Target, an anti-sigma factor antagonist from Actinomycetota: MTPRARRMGPSRTAARRWSHRARPSDDVGGEMLEIQVEQSDDYTVCRPVGELDAYTVNQFRETLASFAGVPRLVIDLSLVPFMDSAGLGALIGGIRRARENDGEVAVACNRPTLTRLLHTTGFDRIVEVTETLDGAIDAVQAAGSPRD

Starting design, an 86-residue minibinder: EDLLEEVLREEDIEVDPEDEEAFGDLMSGRKPKKKKISEKRLRKMIKNHLRVLFDDIIKNPEFKDFIINNVKVGEEIIKTYVKENQ

Backbone model:
């Protein structure tokens, strides 16, 4: 992720970072969800690629569980064209776990259909949802002031 | 019997993959593309999907209002859909 409007920040933090991921074609052949992960000292980004449904969601759920202890978690849904109730449940569970560990969490979602689903389910009242990845990163950084 | 009690009932459930798109459409306020659904099937579909949605948060009081609100939305969806398709 390119650095972004943070005055001190790591312009390196963000955009160019792509990949800590399990590729379905590379890894286990077919039923694995690709998940791009970016971890820095300041925040962690989890970015699933593809549909989140009952057939793919276990990997997403496990990846989110592995980040339950990180202080600032961003879940980027910009590469998710569709999510069913299992996918949304896994997302909620990941947010719950992060908060149980006093973590800050935000969601980036730029797809109107998915944003509407998050809004109508009331999801955006329990977690901040932003249009861009940089917005979600700013949100978790603002909530966790560095001068604590 | 109200939907909240049905959603909270302890039982094994399976969600039909064909119903997932219809559920998402209904929760987003859109018309499902699927054929007409009876009230009984619609209620079961919504109940089962809400159970899956709540699985990780059902016992967490921080999410109590979220759960109640979504059950309430589900009840309104059932009422509206049945009236519009009668």
């Amino acid at each position: 992720m390119t650095p972004r409007a943070r005055r001190m920040g790591p312009s390196r933090t963000a955009a160019r970072r792509w990949s800590h991921r399990a590729r379905p074609s590379d890894d286990v052949g077919g039923e694995m969800l690709e998940i791009q992960v970016e971890q820095s000292d300041d925040y962690t980004v989890c970015r699933p690629v593809g549909e989140l449904d009952a057939y793919t969601v276990n990997q997403f759920r496990e990846t989110l569980a592995s980040f339950a202890g990180v202080p600032r978690l961003v879940i980027d849904l910009s590469l998710v064209p569709f999510m069913d109730s299992a996918g949304l449940g896994a997302l909620i569970g990941g947010i719950r776990r992060a908060r149980e560990n006093d973590g800050e969490v935000a969601v980036a979602c730029n797809r109107p259909t998915l944003t509407r689903l998050l809004h109508t389910t009331g999801f955006d009242r329990i977690v901040e949802v932003t249009e861009t990845l940089d917005g979600a990163i700013d949100a978790v950084q603002a909530a966790g002031s560095p001068r604590d | 019997e109200d939907l909240l009690e049905e959603v909270l009932r302890e039982e094994d459930i399976e969600v039909d993959p064909e119903d997932e798109e219809a559920f998402g459409d209904l929760m987003s306020g859109r018309k499902p593309k699927k054929k007409k659904i009876s009230e009984k099937r619609l209620r079961k579909m919504i109940k089962n999907h809400l159970r899956v949605l709540f699985d990780d948060i059902i016992k967490n009081p921080e999410f109590k209002d979220f759960i109640i609100n979504n059950v309430k939305v589900g009840e309104e969806i059932i009422k509206t859909y049945v009236k519009e398709n009668q």

All structures and changes in binding described here are computational predictions, not laboratory measurements.

## Trial 1

Glu20Asp/Phe23Asn/Leu53Pro is expected to reduce affinity. In the starting binder, Glu20 lies against the target's like-charged Asp84, Phe23 rests on target Ser85, and Leu53 meets target Leu88 and Ile92. The variant cannot be placed reliably, so its contacts are unknown. Asp20 keeps the negative charge, Asn23 gives up a ring, and a proline may disrupt the binder's third helix. The starting design stays.

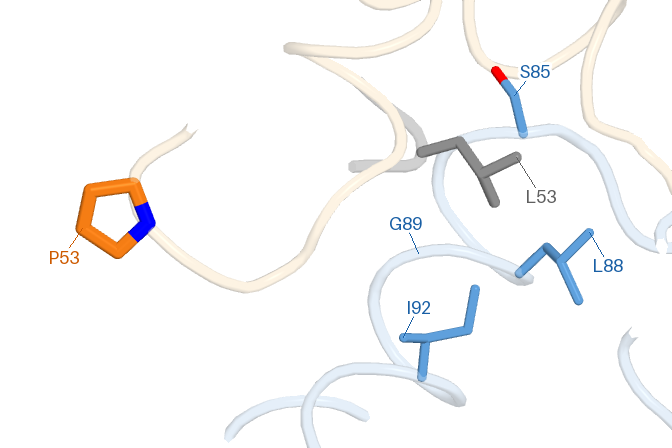
Leu53Pro, overlaid on the earlier pose near target Ser85, Leu88 and Ile92, with the old side chain gray, the new one orange and target residues blue. Dashes in these pictures mark polar contacts in a single prediction; the discussion ignores those that don't recur across predictions.

## Trial 2

With Arg30Lys/Phe63Met/Phe66His, the modelled interaction gets weaker. Binder Arg30, in a loop, only grazes target Thr113 and Arg116. Phe63 and Phe66 both touch target Ile92 and Ile126, with Phe66 also reaching Gly122 and Phe123. No dependable complex emerges. A polar histidine may suit this greasy patch poorly, though its effect is not isolated.

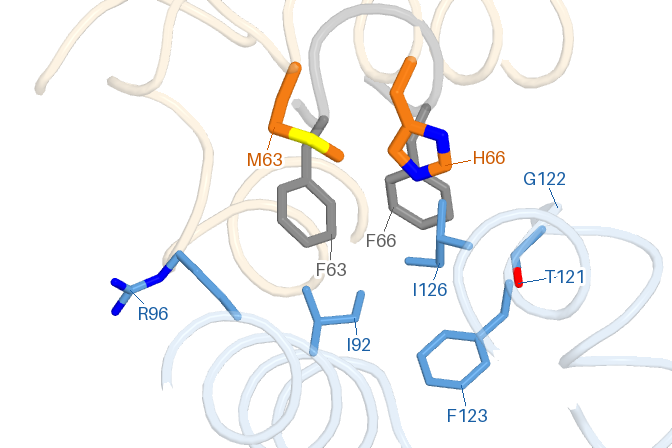
Phe66His and Phe63Met, overlaid on the earlier pose among target Ile92, Arg96, Phe123 and Ile126.

## Trial 3

Asp56Tyr/Phe63Leu/Phe66Ile comes out behind in the prediction. Binder Asp56, on the third helix, sits against target Gly93 and forms a salt bridge with target Arg97, which tyrosine cannot make. Both phenylalanines also become smaller aliphatic residues. Lost charge and altered packing could each matter, but the pose is too uncertain to tell.

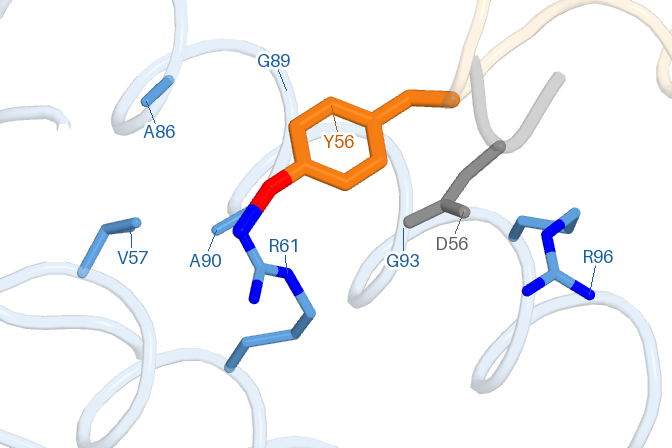
Asp56Tyr with target Arg61, Gly89, Gly93 and Arg96.

## Trial 4

The pair Met27Leu/Phe63Asp is expected to reduce affinity. Binder Met27, on the second helix, has a backbone hydrogen bond to target Thr120, a link that need not depend on its side chain. Asp63 puts a charge where the ring touched target Ile92, Arg96 and Ile126. Without a trustworthy pose, neither mutation can be singled out.

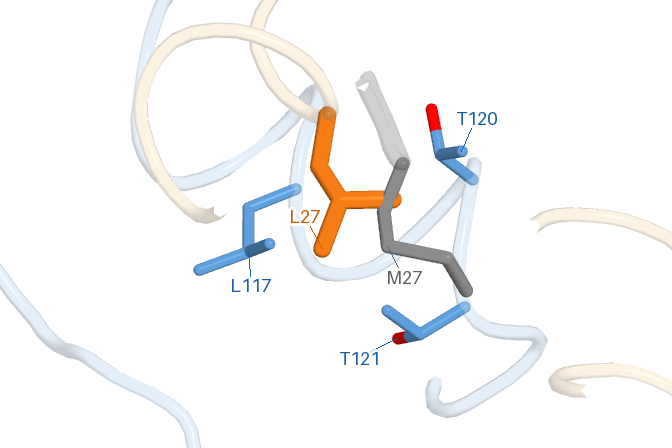
Met27Leu beside target Leu117, Thr120 and Thr121.

## Trial 5

The modelled interaction weakens with Pro17Trp/Asp56Gln. Binder Pro17, on the second helix, leans on target Tyr55, and tryptophan would need much more room there. Glutamine at 56 stays polar but lacks the charge that paired with target Arg97. Both explanations are tentative, since the variant's placement is unresolved.

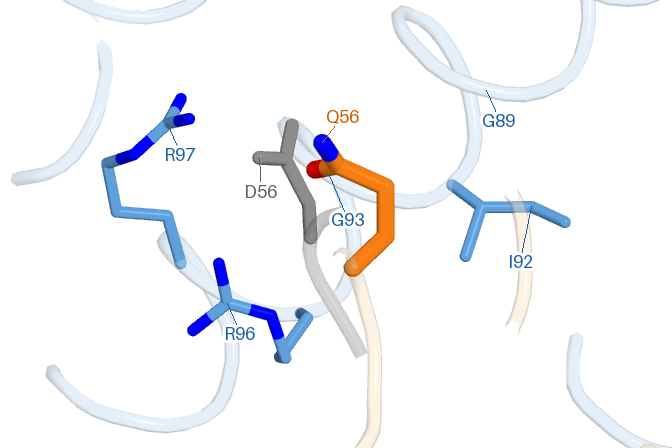
Asp56Gln near target Gly93, Arg96 and Arg97.

## Trial 6

His49Gln/Phe63Thr/Asn70Leu falls behind the starting design in the prediction. Binder His49 touches target Ser85, while Asn70, on the fourth helix, hydrogen-bonds to the backbone of target Thr121. A leucine side chain cannot form that bond, and threonine offers less nonpolar surface than Phe63. The prediction yields no reliable arrangement in which to check these possibilities.

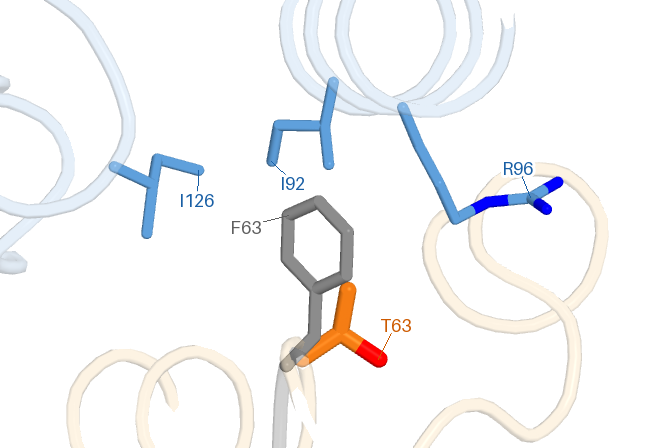
Phe63Thr with target Ile92, Arg96 and Ile126.

## Trial 7

Asp56Leu/Glu62Asp is expected to lower affinity. Both binder residues start in salt bridges, Asp56 with target Arg97 and the loop residue Glu62 with target Arg99. Leucine removes one charge and aspartate shortens the reach of the other. This may loosen the hold on the target's arginine-rich helix, although the new contacts cannot be established.

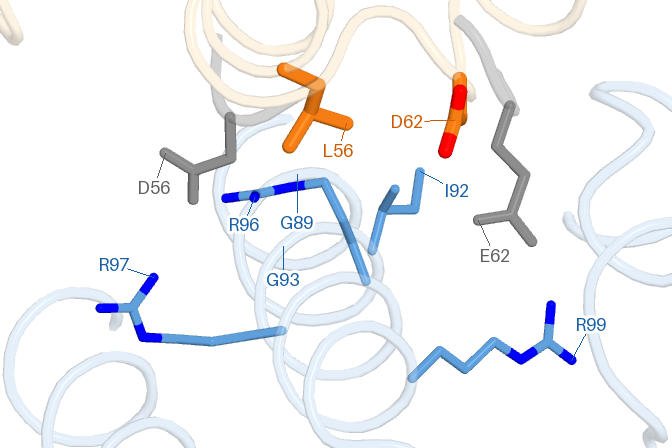
Asp56Leu and Glu62Asp near target Arg96, Arg97 and Arg99.

## Trial 8

Arg30Ser/Phe63Leu makes the modelled interaction weaker. Serine removes a positive charge from the binder's loop at the edge of the interface. Leucine keeps position 63 nonpolar but changes the shape presented to target Ile92 and Ile126. The pose is again doubtful, and the old contacts do not settle the cause.

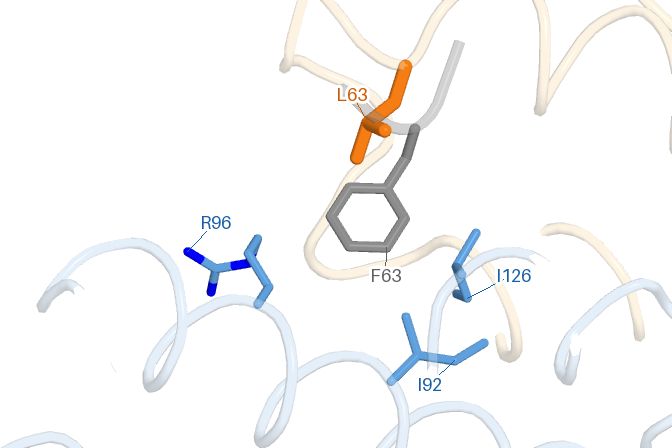
Phe63Leu, overlaid on the earlier pose beside target Ile92, Arg96 and Ile126.

## Trial 9

Phe23His/Asp56Trp comes out behind in the prediction, with no credible pose. Histidine puts a more polar ring next to target Ser85, and tryptophan replaces the acid that paired with target Arg97. Tyrosine, glutamine, leucine and tryptophan at binder position 56 have now all appeared in losing variants. That suggests the charge is useful, though each came with other mutations.

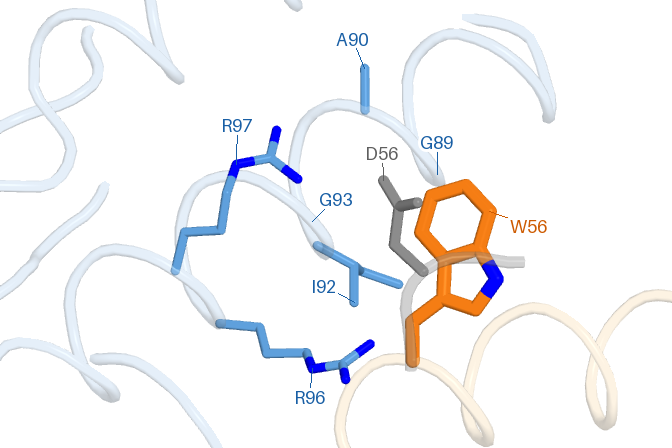
Asp56Trp near target Gly89, Gly93, Arg96 and Arg97.

## Trial 10

For Val52Pro/Phe66Ile, affinity is expected to drop. Binder Val52 touches target Ala86 from the third helix, where proline would remove a backbone hydrogen-bond donor. Isoleucine at 66 may cover target Ile92 and Phe123 less well than a flat ring. The variant's position on the target is uncertain, and the starting design remains the best design so far.

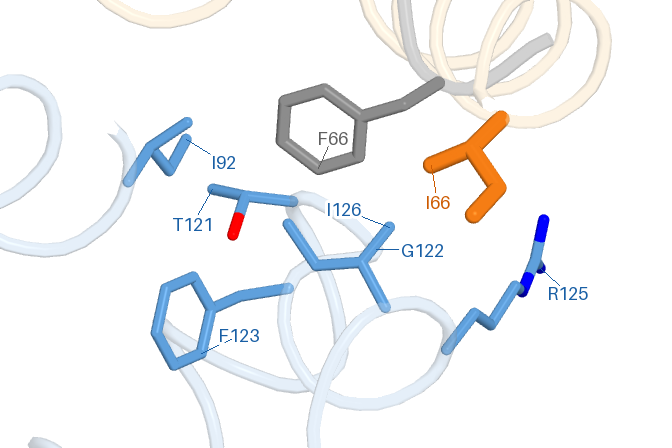
Phe66Ile among target Ile92, Thr121, Phe123 and Ile126.

## Trial 11

With Glu20Leu/Glu21Arg/Met27Leu, the modelled interaction gets much stronger. All three lie on the binder's second helix. Leu20 still touches target Asp84, but without the like-charge pairing. Glu21 had no steady partner, whereas Arg21 forms salt bridges with target Glu51 and Asp53 and lies against Phe82. Leu27 meets target Leu117 in place of the old backbone bond to Thr120.

Elsewhere, binder Ser28 reaches target Thr113, His49 hydrogen-bonds to Ser85, and Asn69 to the backbone of Thr121. Binder Leu53, Asp56 and Ile57 lose their contacts with target Ile92, Gly93 and Arg96, respectively. A better charge match with the target's acidic patch is a plausible cause of the gain, especially as Met27Leu also appeared in the weaker variant of trial 4, but no mutation is isolated. All three are carried forward.

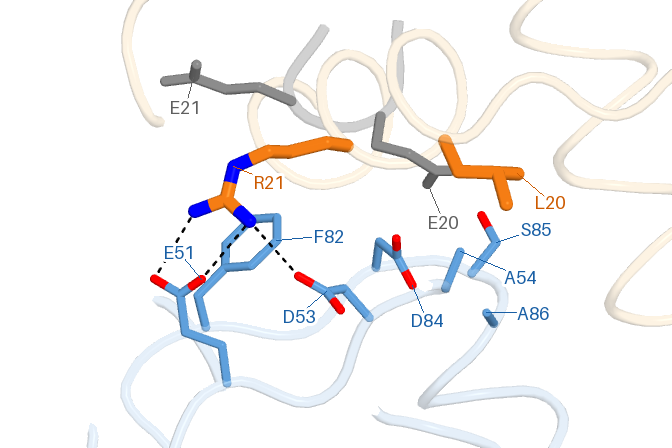
Glu20Leu and Glu21Arg with target Glu51, Asp53, Phe82 and Asp84.

## Trial 12

Ile58Gly/Lys72Arg is expected to enhance affinity. Neither binder position, 58 in a loop or 72 on the fourth helix, has a steady target contact before or after, so the contacts do not explain the gain. Glycine might let the loop bend more easily. This variant becomes the best design so far.

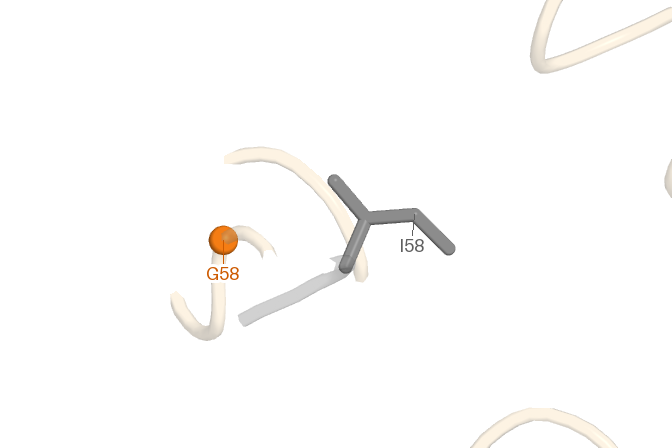
Ile58Gly, with the old binder overlaid on the new pose and no target residue near enough to draw.

## Trial 13

Gly24Leu/Asn69Pro comes out far behind in the prediction. Binder Gly24, on the second helix, just brushes target Phe82, Met83, Asp84 and Leu117, and there may be no room for a leucine. Proline at 69 replaces the residue that hydrogen-bonded to the backbone of target Thr121 and could kink the fourth helix. The complex is no longer reliably modelled, and both mutations are dropped.

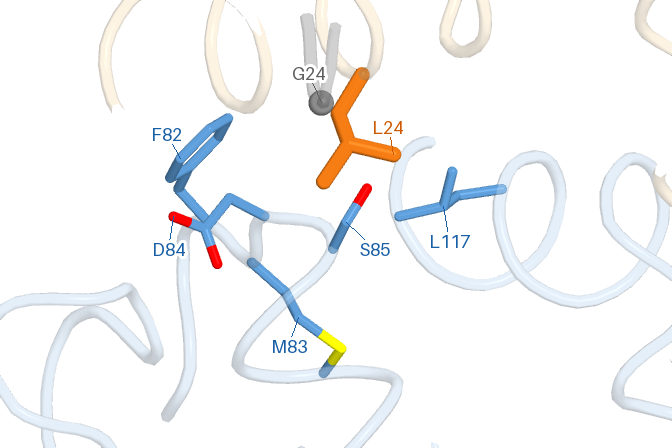
Gly24Leu beside target Phe82, Met83, Asp84 and Leu117.

## Trial 14

The modelled interaction gets weaker with Ser28Val/Val52Ala/Ile57Glu. Binder Val28 keeps target Thr113 and adds Leu117 and a backbone hydrogen bond to Arg116. Ala52 keeps target Ser85 but loses Ala86. Glu57 trades contact with target Ile92 for salt bridges to Arg96 and Arg97, and binder Asp56 leaves target Gly89. The new contacts may not repay the lost nonpolar packing along the third helix. The trial 12 design stays.

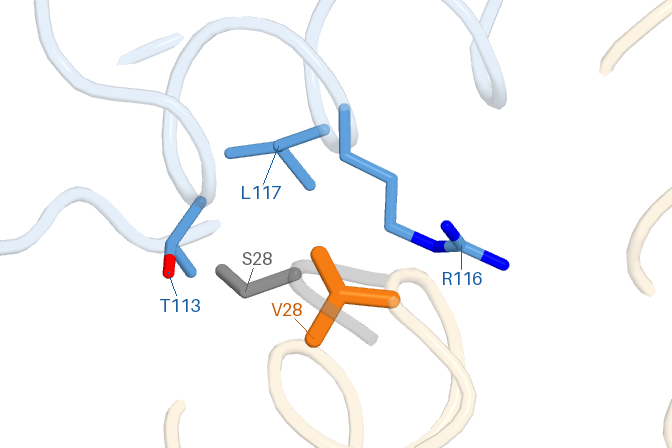
Ser28Val with target Thr113, Arg116 and Leu117.

## Trial 15

His49Lys/Leu53Glu is expected to reduce affinity sharply. Binder His49 both touches and hydrogen-bonds to target Ser85, and Leu53 rests against target Leu88. Two charged side chains now take their places, and no convincing pose remains. Burying a glutamate against leucine would be costly, and a flexible lysine may not reproduce the histidine's bond.

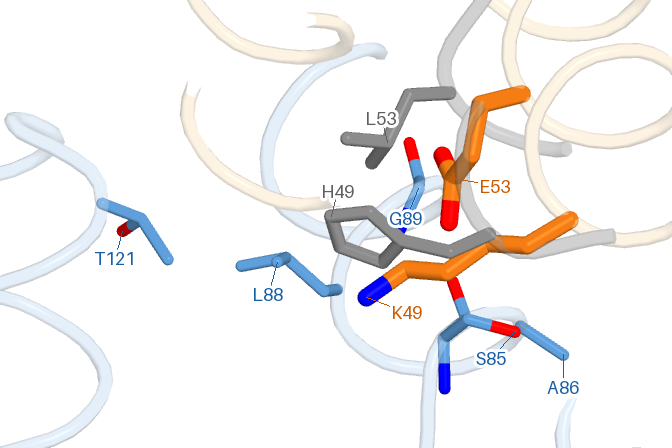
Leu53Glu and His49Lys near target Ser85, Ala86 and Leu88.

## Trial 16

Arg21Gly/His49Met leaves the modelled interaction much weaker, and the binder's placement uncertain. Glycine removes the side chain that bridged target Glu51 and Asp53 and touched Phe82, and it tends to destabilize helices. Methionine is a poor substitute for histidine's hydrogen bond to target Ser85. The result fits an important role for binder Arg21, but the two losses cannot be separated.

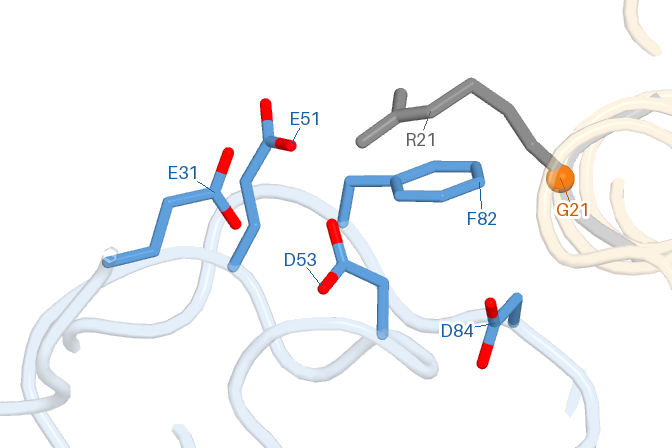
Arg21Gly with target Glu51, Asp53, Phe82 and Asp84.

## Trial 17

Leu20Phe/Leu27Phe comes out far behind in the prediction. Each ring touches more of the target than its leucine did: binder Phe20 extends from Asp84 to Ser85 and Ala86, and Phe27 from Leu117 to Thr120 and Thr121. Meanwhile binder Val52 loses target Ala86, and Asn60 loses target Arg96. The extra bulk may shift the binder out of its best fit. The leucines are kept.

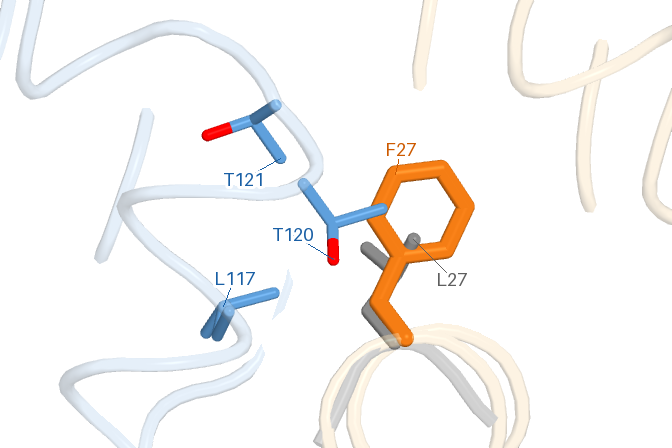
Leu27Phe against target Leu117, Thr120 and Thr121.

## Trial 18

Asp2Ser/Phe63Asp is expected to enhance affinity. Binder position 2 has no steady target contact in either form. Asp63 gives up the ring's contacts with target Ile92 and Ile126 but stays against Arg96, now with a salt bridge. Binder Asn60 loses target Arg96, and Glu62 loses its bridge to Arg99. Binder Val15 newly meets target Trp18, and Arg51 touches target Arg17 despite their like charges.

Phe63Asp was also part of the weaker variant in trial 4, so its value may depend on the mutations accepted since, or Asp2Ser may contribute. Both are carried forward.

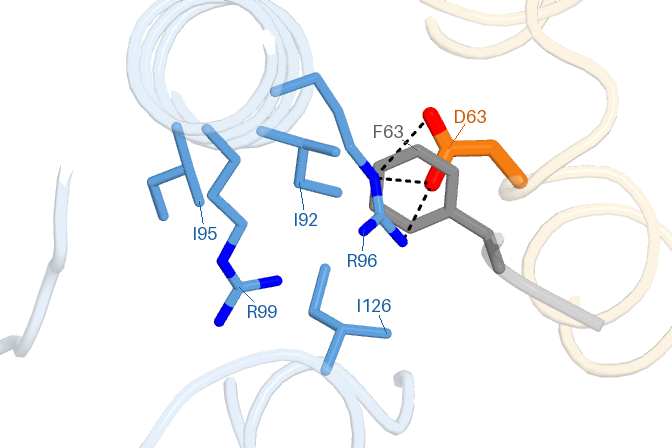
Phe63Asp near target Ile92, Arg96, Arg99 and Ile126.

## The final design

The best design overall comes from trial 18 and carries Asp2Ser/Glu20Leu/Glu21Arg/Met27Leu/Ile58Gly/Phe63Asp/Lys72Arg. It is predicted to bind much more strongly than the starting design, with a confidently modelled interface.

Final sequence: ESLLEEVLREEDIEVDPEDLRAFGDLLSGRKPKKKKISEKRLRKMIKNHLRVLFDDIGKNPEDKDFIINNVRVGEEIIKTYVKENQ

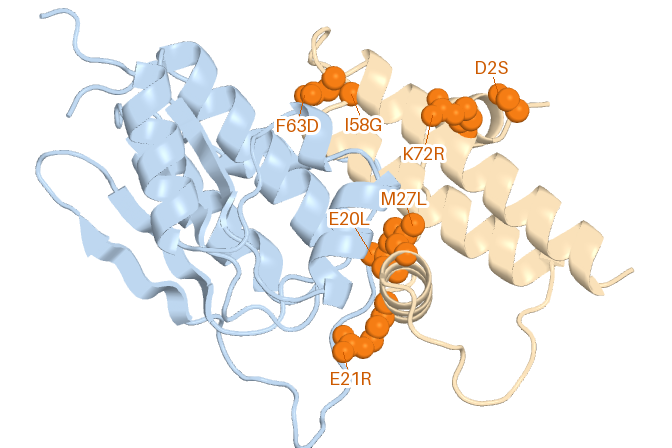
The whole final complex, with the target pale blue, the binder pale orange and the side chains that differ from the start as orange spheres.

## What the predictions favor

Since mutations always came in groups, these preferences are inferences. On the binder's second helix, the predictions favor arginine at 21, facing target Glu51 and Asp53, and medium-sized nonpolar residues at 20 and 27, against target Asp84 and Leu117. The largest predicted gain came with this combination.

The third and fourth helices supply nonpolar contacts: binder Val52 at target Ala86, Leu53 at Leu88, Ile57 at Ile92, and Phe66 among Leu88, Ile92 and Phe123. Polar side chains complete the fit, with binder His49 hydrogen-bonded to target Ser85, and Asn69 and Asn70 to the backbone of target Thr121.

Acids suit some sites near the target's arginines. In the final model, binder Asp56 pairs with target Arg16 and Arg61, and Glu62 and Asp63 with Arg96, though Asp63 was favored only in the later background. Binder Ile13 and Val15 also make backbone hydrogen bonds along the target's Arg17 to Ser19 loop, but neither was varied.

The predictions argue against an acid facing target Asp84, prolines at binder positions 52, 53 and 69, charges at 53 and 57, bulk at 24, and phenylalanines at 20 and 27 together. They favor matching charge and size to each patch over simply adding contacts.